A binder for this site, on a cytoplasmic protein from Enterobacterales, faces a mixed chemical problem. It has to cover aromatic side chains on a loop while accommodating the charged and polar groups around them.

Target sequence: MATTAKTIGRDWTQITDGTQEAFVQIFGSADACDSPVKPGEDHPAHSFSNRELTITKGTVFWVRSSWFEVNVRVVIS

Starting design, a minibinder of 73 residues: MSLKELEAVLEILKDGKRGVLDSMRPTAISILKNASGEDKEFLKSIFMGIERAVNAVFNPPIQEVEQLIKELQ

A model of the two together, with the target as the first chain:
């Protein structure tokens, strides 16, 4: 899988589909969660800034910018 | 309460929660745009704290209403 990048706003964006392990870098303040379907507005989520994560196989990972960020940049490999 | 009434209450709670943060968002973005260095990071920590406070107010009644709806289905 080649390294790709996305610019993510307030709408939940799927980052991984659960088929393989991924290394994810998040630049800026973001919410993130594990969900088999697109999360609702109130879905529980982790909040953090400037984080690097290894996402395991089986996890469907979603990201959105924090309520106070226009967007964040996400790099996946 | 009926399922219909509980669903209406849930919608009010969720809309209220979203509305609080949405009302503050343009100002928060503007503040951060004009901030620099350590001030920007401090302000981001405050804004994350505001979200935690909003969640603490809204999430318990939302979860309670969601449980009541689940029990009717």
């Amino acid at each position: 899988m080649a390294t790709t990048a996305k610019t993510i706003g307030r709408d939940w964006t799927q980052i991984t589909d659960g088929t393989q392990e991924a290394f994810v870098q998040i630049f800026g303040s973001a919410d993130a969660c594990d969900s088999p379907v697109k999360p609702g507005e109130d879905h529980p989520a982790h909040s953090f800034s400037n984080r690097e994560l290894t996402i395991t196989k089986g996890t469907v990972f979603w990201v959105r910018s924090s309520w106070f960020e226009v967007n964040v940049r996400v790099v996946i490999s | 309460m009926s399922l219909k009434e509980l669903e209406a209450v849930l919608e009010i709670l969720k809309d209220g929660k979203r509305g609080v943060l949405d009302s503050m968002r343009p100002t928060a973005i503007s503040i951060l745009k004009n901030a620099s260095g350590e001030d920007k990071e401090f302000l981001k920590s405050i804004f994350m704290g505001i979200e935690r406070a909003v969640n603490a107010v809204f999430n318990p009644p939302i979860q309670e209403v969601e449980q009541l709806i689940k029990e009717l289905q």

The binder's first two helices meet the target loop carrying Trp67, Phe68, Glu69 and Val70, and reach an acidic loop at target Glu41 and Asp42. All structures and binding outcomes here are computed, not measured. Each design edits the parent sequence, the best one so far, and edited positions always belong to the binder.

## Design 1: positions 56 and 63

Ala56 to Ser and Gln63 to Ser alter helix 2 residues with no steady target contact. The interface after these edits is plausibly as stable as before. Neither serine engages the target, which probably explains the indifference. The parent sequence stays.

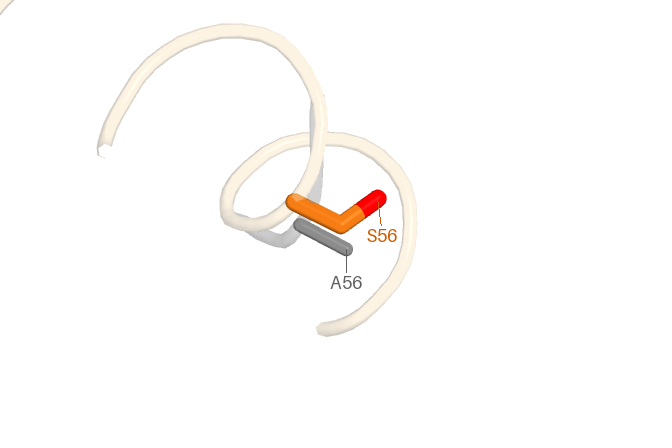
Ala56 to Ser, with the old side chain gray and the new one orange; target residues, blue in close-ups, are too distant to appear. Here and below, any dashes link polar atoms that lie close in one sampled model; the text follows the consensus of the predictions, so the two can differ.

## Design 2: positions 29 and 47

Ile29 to Met changes a helix 1 contact with target Val70. Phe47 to Ile replaces a helix 2 ring that lies against target Trp67 and Phe68, while its backbone hydrogen-bonds to Trp67. The pair likely disfavors complex formation and is dropped. No reliable binding arrangement emerges, so the cause remains open.

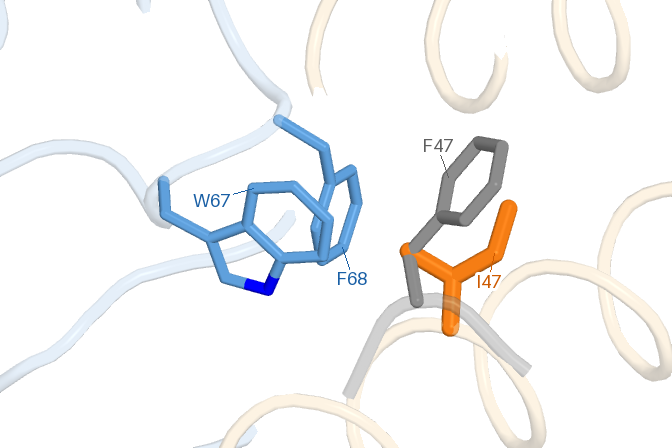
Phe47 to Ile beside target Trp67 and Phe68.

## Design 3: positions 21, 28 and 47

Leu21 to Met and Ala28 to Lys change helix 1 contacts with target Trp67, and Phe47 to Met removes the ring beside target Trp67 and Phe68. This binder is likely far looser than the parent sequence, which stays. Its placement is uncertain, but a long, charged lysine may fit poorly where alanine meets the aromatic loop.

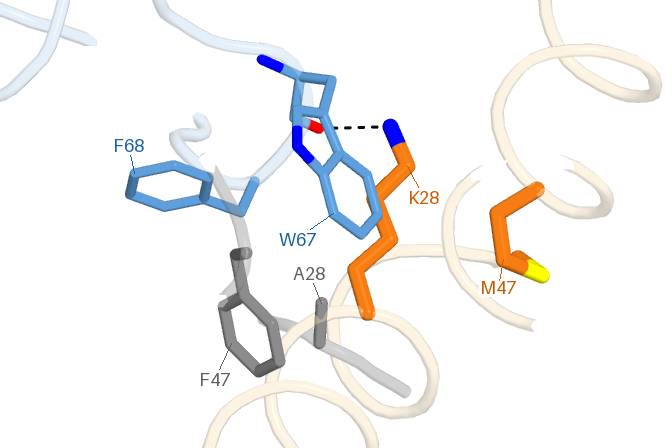
Ala28 to Lys and Phe47 to Met near target Trp67 and Phe68.

## Design 4: positions 25 and 51

The edits are Arg25 to Glu and Glu51 to Phe. Arg25, in helix 1, touches target Trp67 and the like-charged Arg10, and hydrogen-bonds to the target backbone at Trp67 and Glu69. Glu51, in helix 2, touches target Trp67 near the like-charged Asp31.

The interface is plausibly far less stable, and neither edit is kept. Although both remove a like-charge pairing, the model finds no dependable complex. Glu25 may introduce a fresh repulsion with target Glu69.

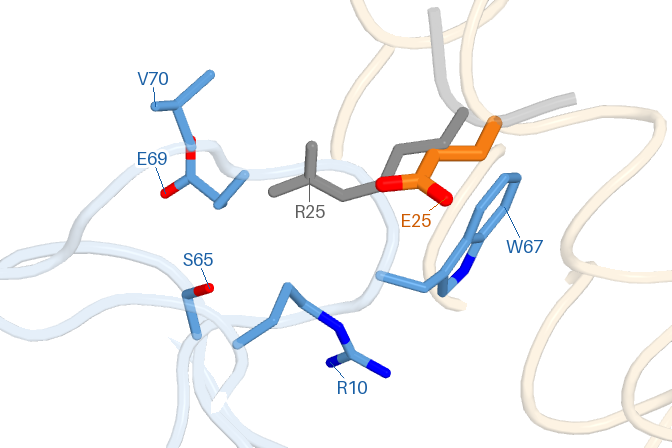
Arg25 to Glu among target Arg10, Trp67, Glu69 and Val70.

## Design 5: positions 25 and 47

Arg25 to Val removes the side chain that bonds to the target loop's backbone, and Phe47 to Glu replaces the ring against target Trp67 and Phe68. Together they likely disfavor complex formation strongly, and both are discarded. The binding geometry is unresolved, though burying a carboxylate against aromatic rings could be costly.

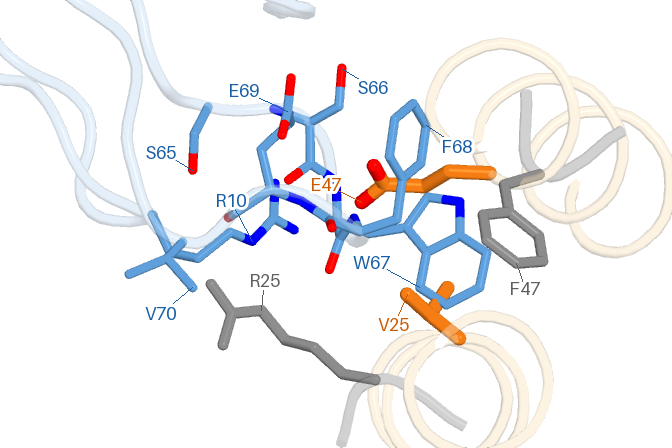
Arg25 to Val and Phe47 to Glu, laid onto the parent sequence's pose, near target Arg10, Trp67, Phe68 and Glu69.

## Design 6: positions 24, 25 and 44

Met24 to His and Arg25 to Ile change helix 1 contacts with target Trp67. Lys44 to Glu alters a helix 2 residue that touches target Phe68 and forms a salt bridge with target Glu69. The binder is likely looser than the parent sequence, which stands.

His24 only grazes Trp67, while Ile25 touches it without arginine's hydrogen bonds. Glu44 still meets Phe68 but places a negative charge beside Glu69, a plausible part of the loss.

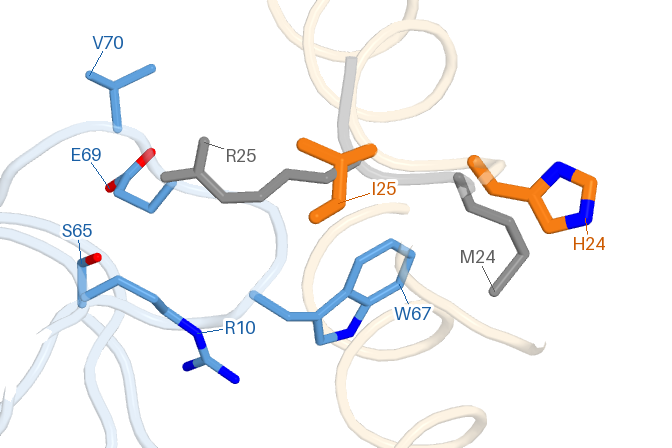
Arg25 to Ile and Met24 to His near target Arg10, Trp67 and Glu69.

## Design 7: positions 14 and 44

Lys14 to Gly removes a helix 1 side chain resting on target Asp42, and Lys44 to Leu replaces the partner of target Glu69. The interface is plausibly less stable, so the edits are dropped. Gly14 hardly reaches Asp42, and Leu44 keeps the target Phe68 contact without the salt bridge. New bonds from binder Lys17 and Arg18 to Asp42 apparently do not compensate, and glycine may also weaken the helix.

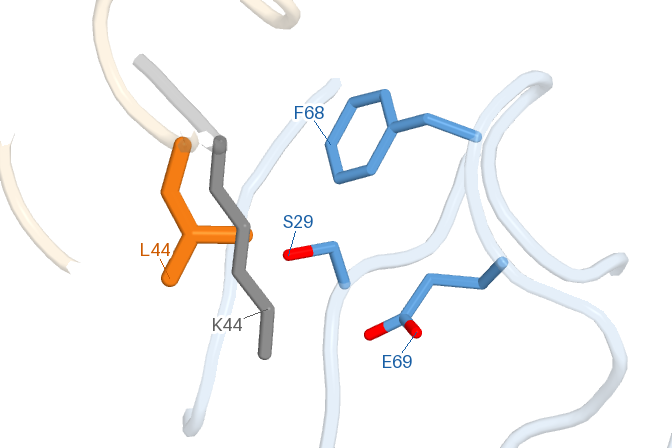
Lys44 to Leu beside target Ser29, Phe68 and Glu69.

## Design 8: positions 16, 28 and 48

Gly16 to Ser lies away from the interface, Ala28 to Lys lies against target Trp67, and Met48 to Ser shortens a helix 2 residue spanning target Ser29, Phe48, Ser49 and Phe68. The set likely disfavors complex formation strongly and is not kept. No trustworthy arrangement results. Serine probably cannot fill methionine's space, although Lys28, shared with design 3, is also suspect.

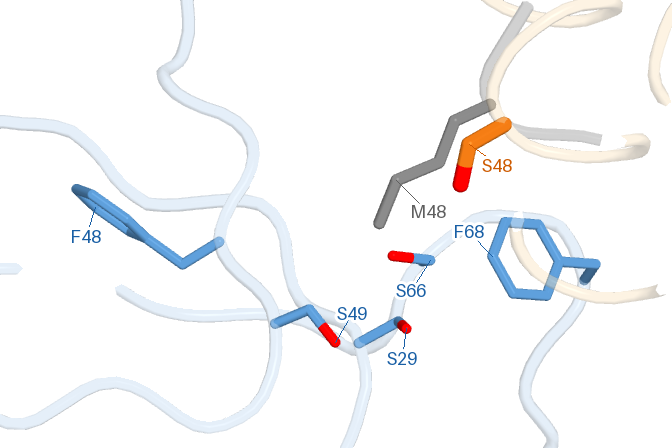
Met48 to Ser facing target Ser29, Phe48, Ser49 and Phe68.

## Design 9: positions 21 and 32

Leu21 to Asn and Leu32 to Phe change helix 1 contacts with target Trp67 and Phe68, respectively. The binder is likely on par with the parent sequence, which remains. Asn21 leaves the interface, and binder Lys44 loses its salt bridge. Phe32 reaches both target Phe68 and Glu69, so added packing may offset those losses.

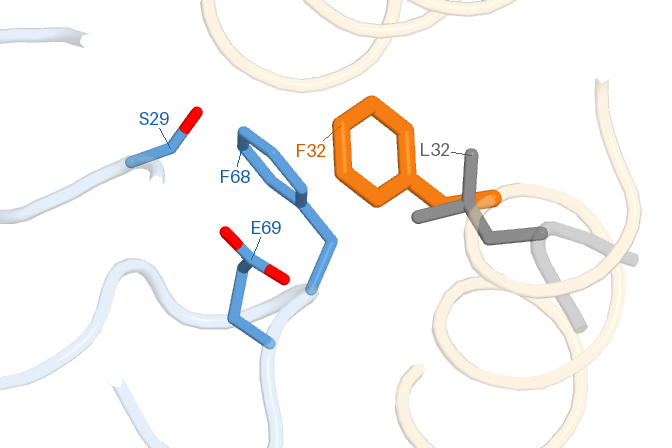
Leu32 to Phe beside target Ser29, Phe68 and Glu69.

## Design 10: positions 21 and 44

Leu21 to Lys changes a contact with target Trp67, and Lys44 to Arg changes the residue that touches target Phe68 and pairs with Glu69. The interface is plausibly more stable, and this design becomes the parent sequence.

Lys21 only brushes Trp67. Arg44 retains lysine's contacts and adds target Ser29, while binder Glu41 gains hydrogen bonds to target Ser49 and Asn50. The broad guanidinium group may suit this polar edge, though neither edit is tested alone.

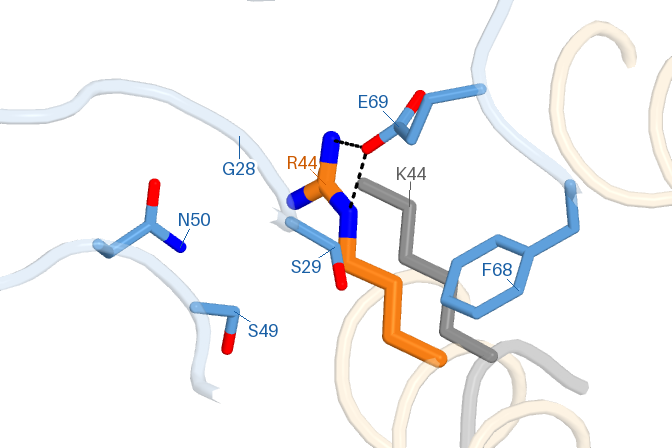
Lys44 to Arg among target Ser29, Ser49, Asn50, Phe68 and Glu69.

## Design 11: positions 18 and 25

Arg18 to Lys alters a helix 1 salt bridge with target Glu41, and Arg25 to Glu replaces the hydrogen-bond donor to the target loop's backbone. The edits likely disfavor complex formation strongly and are discarded. Lys18 and Glu25 scarcely reach target Glu41 and Trp67, respectively, and binder Lys17 loses its salt bridge to target Asp42. Both a weaker hold on the acidic loop and repulsion between Glu25 and target Glu69 may contribute.

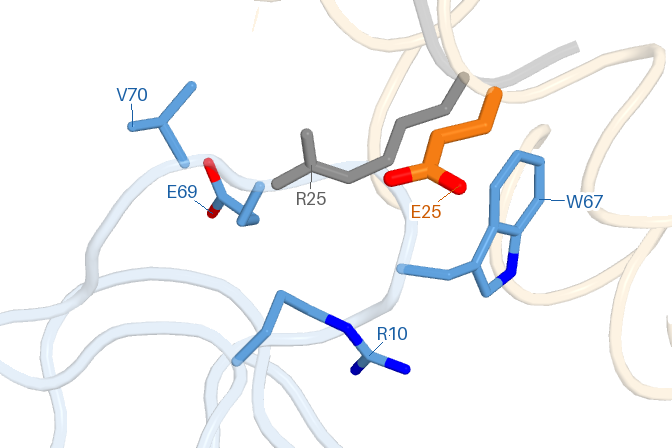
Arg25 to Glu near target Arg10, Trp67, Glu69 and Val70.

## Design 12: positions 32 and 47

Leu32 to Ile changes a contact with target Phe68, and Phe47 to Ala removes the ring against target Trp67 and Phe68. The binder is likely as tight as the parent sequence, which stays. Both new residues keep the old contacts, including the backbone hydrogen bond at 47, and binder Lys21 settles against Trp67. A ring at 47 thus appears dispensable, suggesting that the earlier losses reflect the particular replacements or their companion edits.

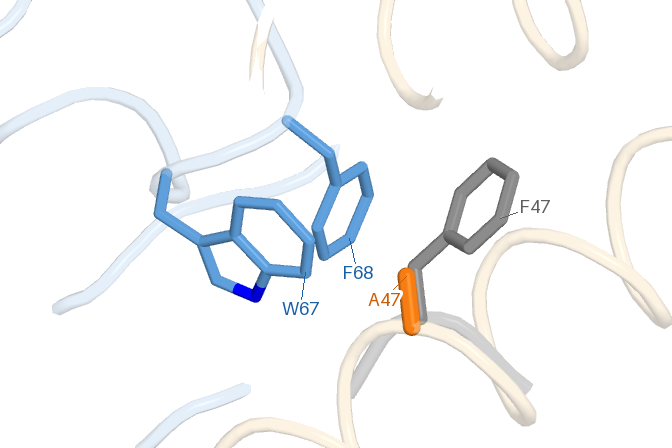
Phe47 to Ala beside target Trp67 and Phe68.

## Design 13: positions 14 and 51

Lys14 to His changes a residue now only skimming target Asp42, and Glu51 to Phe replaces the acid against target Trp67. The interface is plausibly far less stable, and the parent sequence holds.

His14 hydrogen-bonds to Asp42, and Phe51 touches target Ser47 and Trp67. However, binder Lys17, Arg25 and Glu41 lose polar contacts with the target. Together with design 4, this suggests that a bulky ring at 51 disturbs the fit.

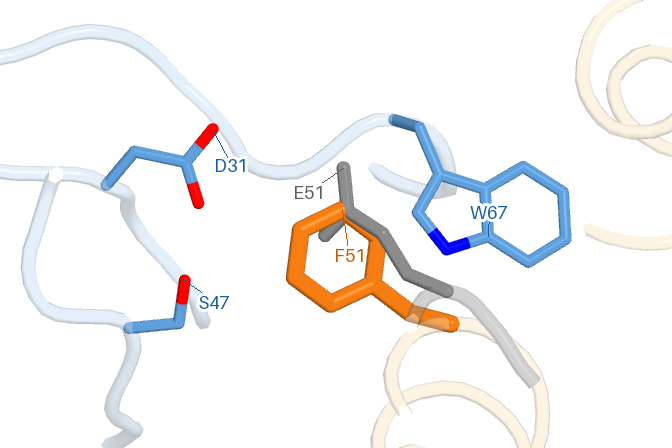
Glu51 to Phe among target Asp31, Ser47 and Trp67.

## Design 14: positions 17 and 47

Lys17 to Tyr replaces a helix 1 residue salt-bridged to target Asp42, and Phe47 to Tyr adds a hydroxyl beside target Trp67 and Phe68. The pair likely disfavors complex formation and is dropped. Tyr17 makes no lasting contact, although binder Arg18 takes over the salt bridge. Tyr47 touches only Phe68, and binder Ile50 also leaves Trp67, so poorer coverage of that tryptophan may be responsible.

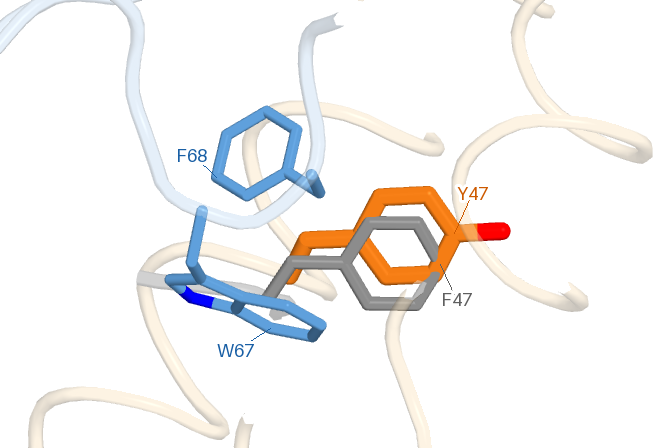
Phe47 to Tyr near target Trp67 and Phe68.

## Design 15: positions 47 and 51

Phe47 to Tyr, against the target's aromatic pair, comes with Glu51 to Asp, which shortens the acid touching target Trp67 near Asp31. The binder is likely tighter than the parent sequence and replaces it.

Tyr47 touches both Trp67 and Phe68, though without the backbone hydrogen bond. Asp51 hydrogen-bonds to Trp67 and no longer lies close to Asp31, while binder Arg18 replaces Lys17 in pairing with target Asp42. The shorter acid may suit the indole NH while easing repulsion, but its effect is not isolated.

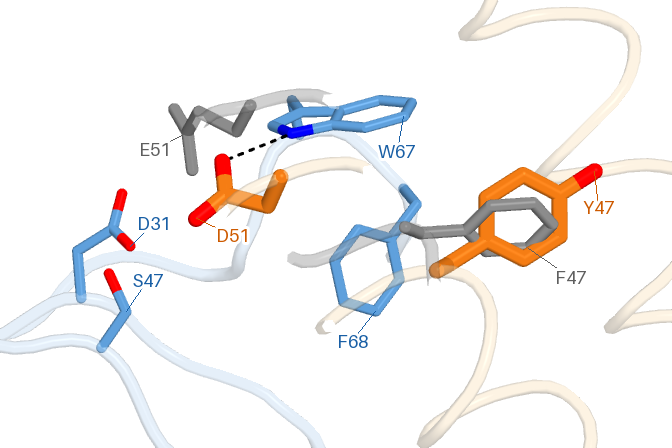
Glu51 to Asp and Phe47 to Tyr among target Asp31, Ser47, Trp67 and Phe68.

## Design 16: positions 28 and 33

Ala28 to Leu enlarges a residue now against target Phe68, and Lys33 to Glu reverses a helix 1 charge with no steady target contact. The interface is plausibly as stable as before, so the parent sequence stays. Leu28 touches target Trp67 and Phe68, and Glu33 reaches target Val70. These gains may be cancelled as binder Arg25 loses its hydrogen bond to the target Glu69 backbone.

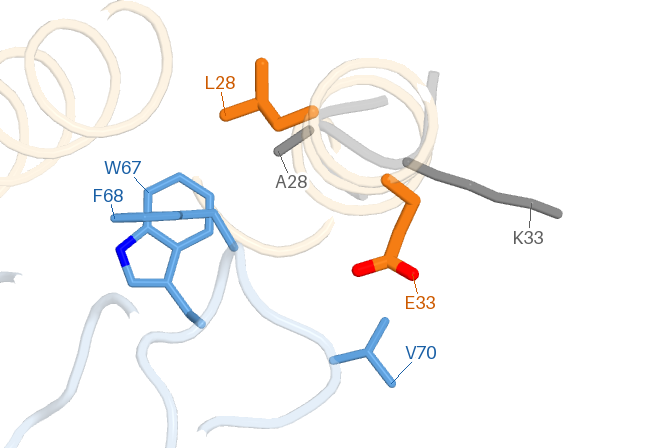
Ala28 to Leu and Lys33 to Glu near target Trp67, Phe68 and Val70.

## Design 17: positions 29, 41 and 44

Ile29 to Val trims a contact with target Val70, and Glu41 to Trp replaces a helix 2 residue hydrogen-bonded to target Asn50. Arg44 to Glu changes the residue touching target Gly28 and pairing with Glu69. The set likely disfavors complex formation strongly and is discarded. Val29 keeps its contact, but Trp41 finds no partner and Glu44 faces the like-charged Glu69. Disruption of this polar edge is the probable cause.

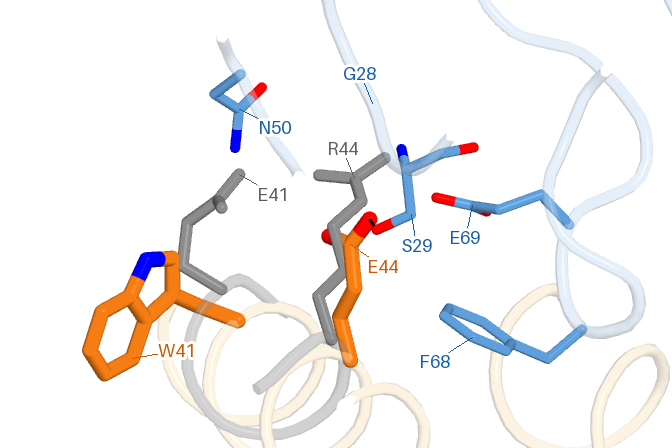
Arg44 to Glu and Glu41 to Trp near target Gly28, Asn50 and Glu69.

## Design 18: positions 21 and 44

Lys21 to Asn changes a contact with target Trp67, and Arg44 to Pro removes the charge paired with target Glu69. The binder is likely looser than the parent sequence, which remains. Asn21 disengages, and Pro44 touches target Phe68 without a salt bridge. Because design 9 tolerates Asn21, proline is the likelier cause, and it may also distort helix 2.

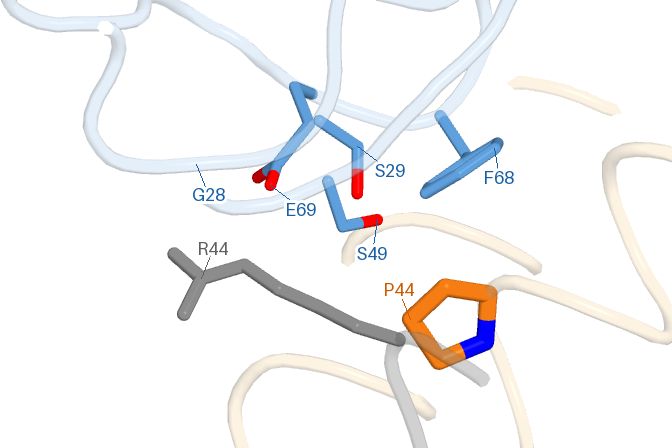
Arg44 to Pro near target Gly28, Phe68 and Glu69.

## Design 19: positions 19, 25 and 33

Gly19 to Ala and Lys33 to Glu change helix 1 residues without steady target contacts. Arg25 to Ala removes the side chain that touches target Arg10 and Trp67 and bonds to the loop's backbone. The interface is plausibly more stable, and all three edits are kept.

Ala19 stays clear of the target, Ala25 only grazes Trp67, and Glu33 touches target Val70 as binder Ile29 leaves it. These contacts alone do not explain the gain. Alanine may stabilize the helix and relieve repulsion from Arg10 without the acidity or branching of earlier replacements at 25.

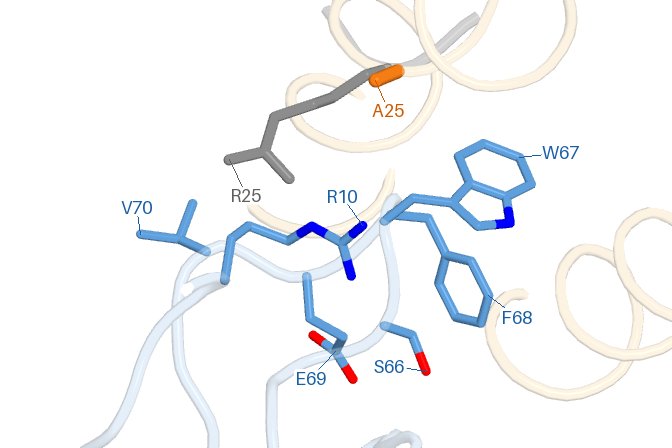
Arg25 to Ala among target Arg10, Trp67, Phe68 and Glu69.

## What the target asks of a binder

Design 19 is the best overall, with a confidently modelled interface and far better predicted binding than the start. It carries Gly19 to Ala, Leu21 to Lys, Arg25 to Ala, Lys33 to Glu, Lys44 to Arg, Phe47 to Tyr and Glu51 to Asp.

Final sequence: MSLKELEAVLEILKDGKRAVKDSMAPTAISILENASGEDKEFLRSIYMGIDRAVNAVFNPPIQEVEQLIKELQ

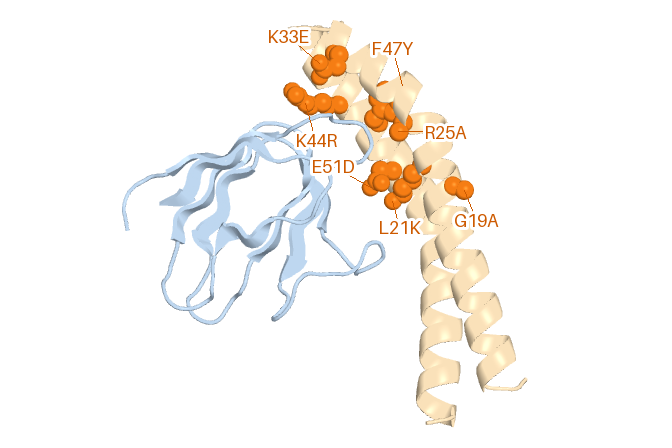
The final complex, with the target pale blue, the binder pale orange and side chains that differ from the start as orange spheres.

The predictions favor largely nonpolar coverage of target Trp67 and Phe68. Binder Lys21, Met24, Tyr47 and Ile50 meet the tryptophan, while binder Ala28, Ile29, Leu32, Tyr47 and Met48 meet the phenylalanine. Met48 also reaches the neighboring target strand. Position 47 accepts phenylalanine, tyrosine or alanine in suitable company.

Around this core, they favor a short acid at binder 51 for target Trp67, and a positive residue at 44, preferably arginine, for target Glu69. The best design also has binder Arg18 facing the acidic loop, binder Glu41 bonded to target Asn50, and a small, neutral residue at 25.

Since edits always come in groups, the warnings are inferences. The predictions disfavor binders with glutamate at 25, 44 or 47, lysine at 28, leucine or proline at 44, serine at 48, or phenylalanine at 51.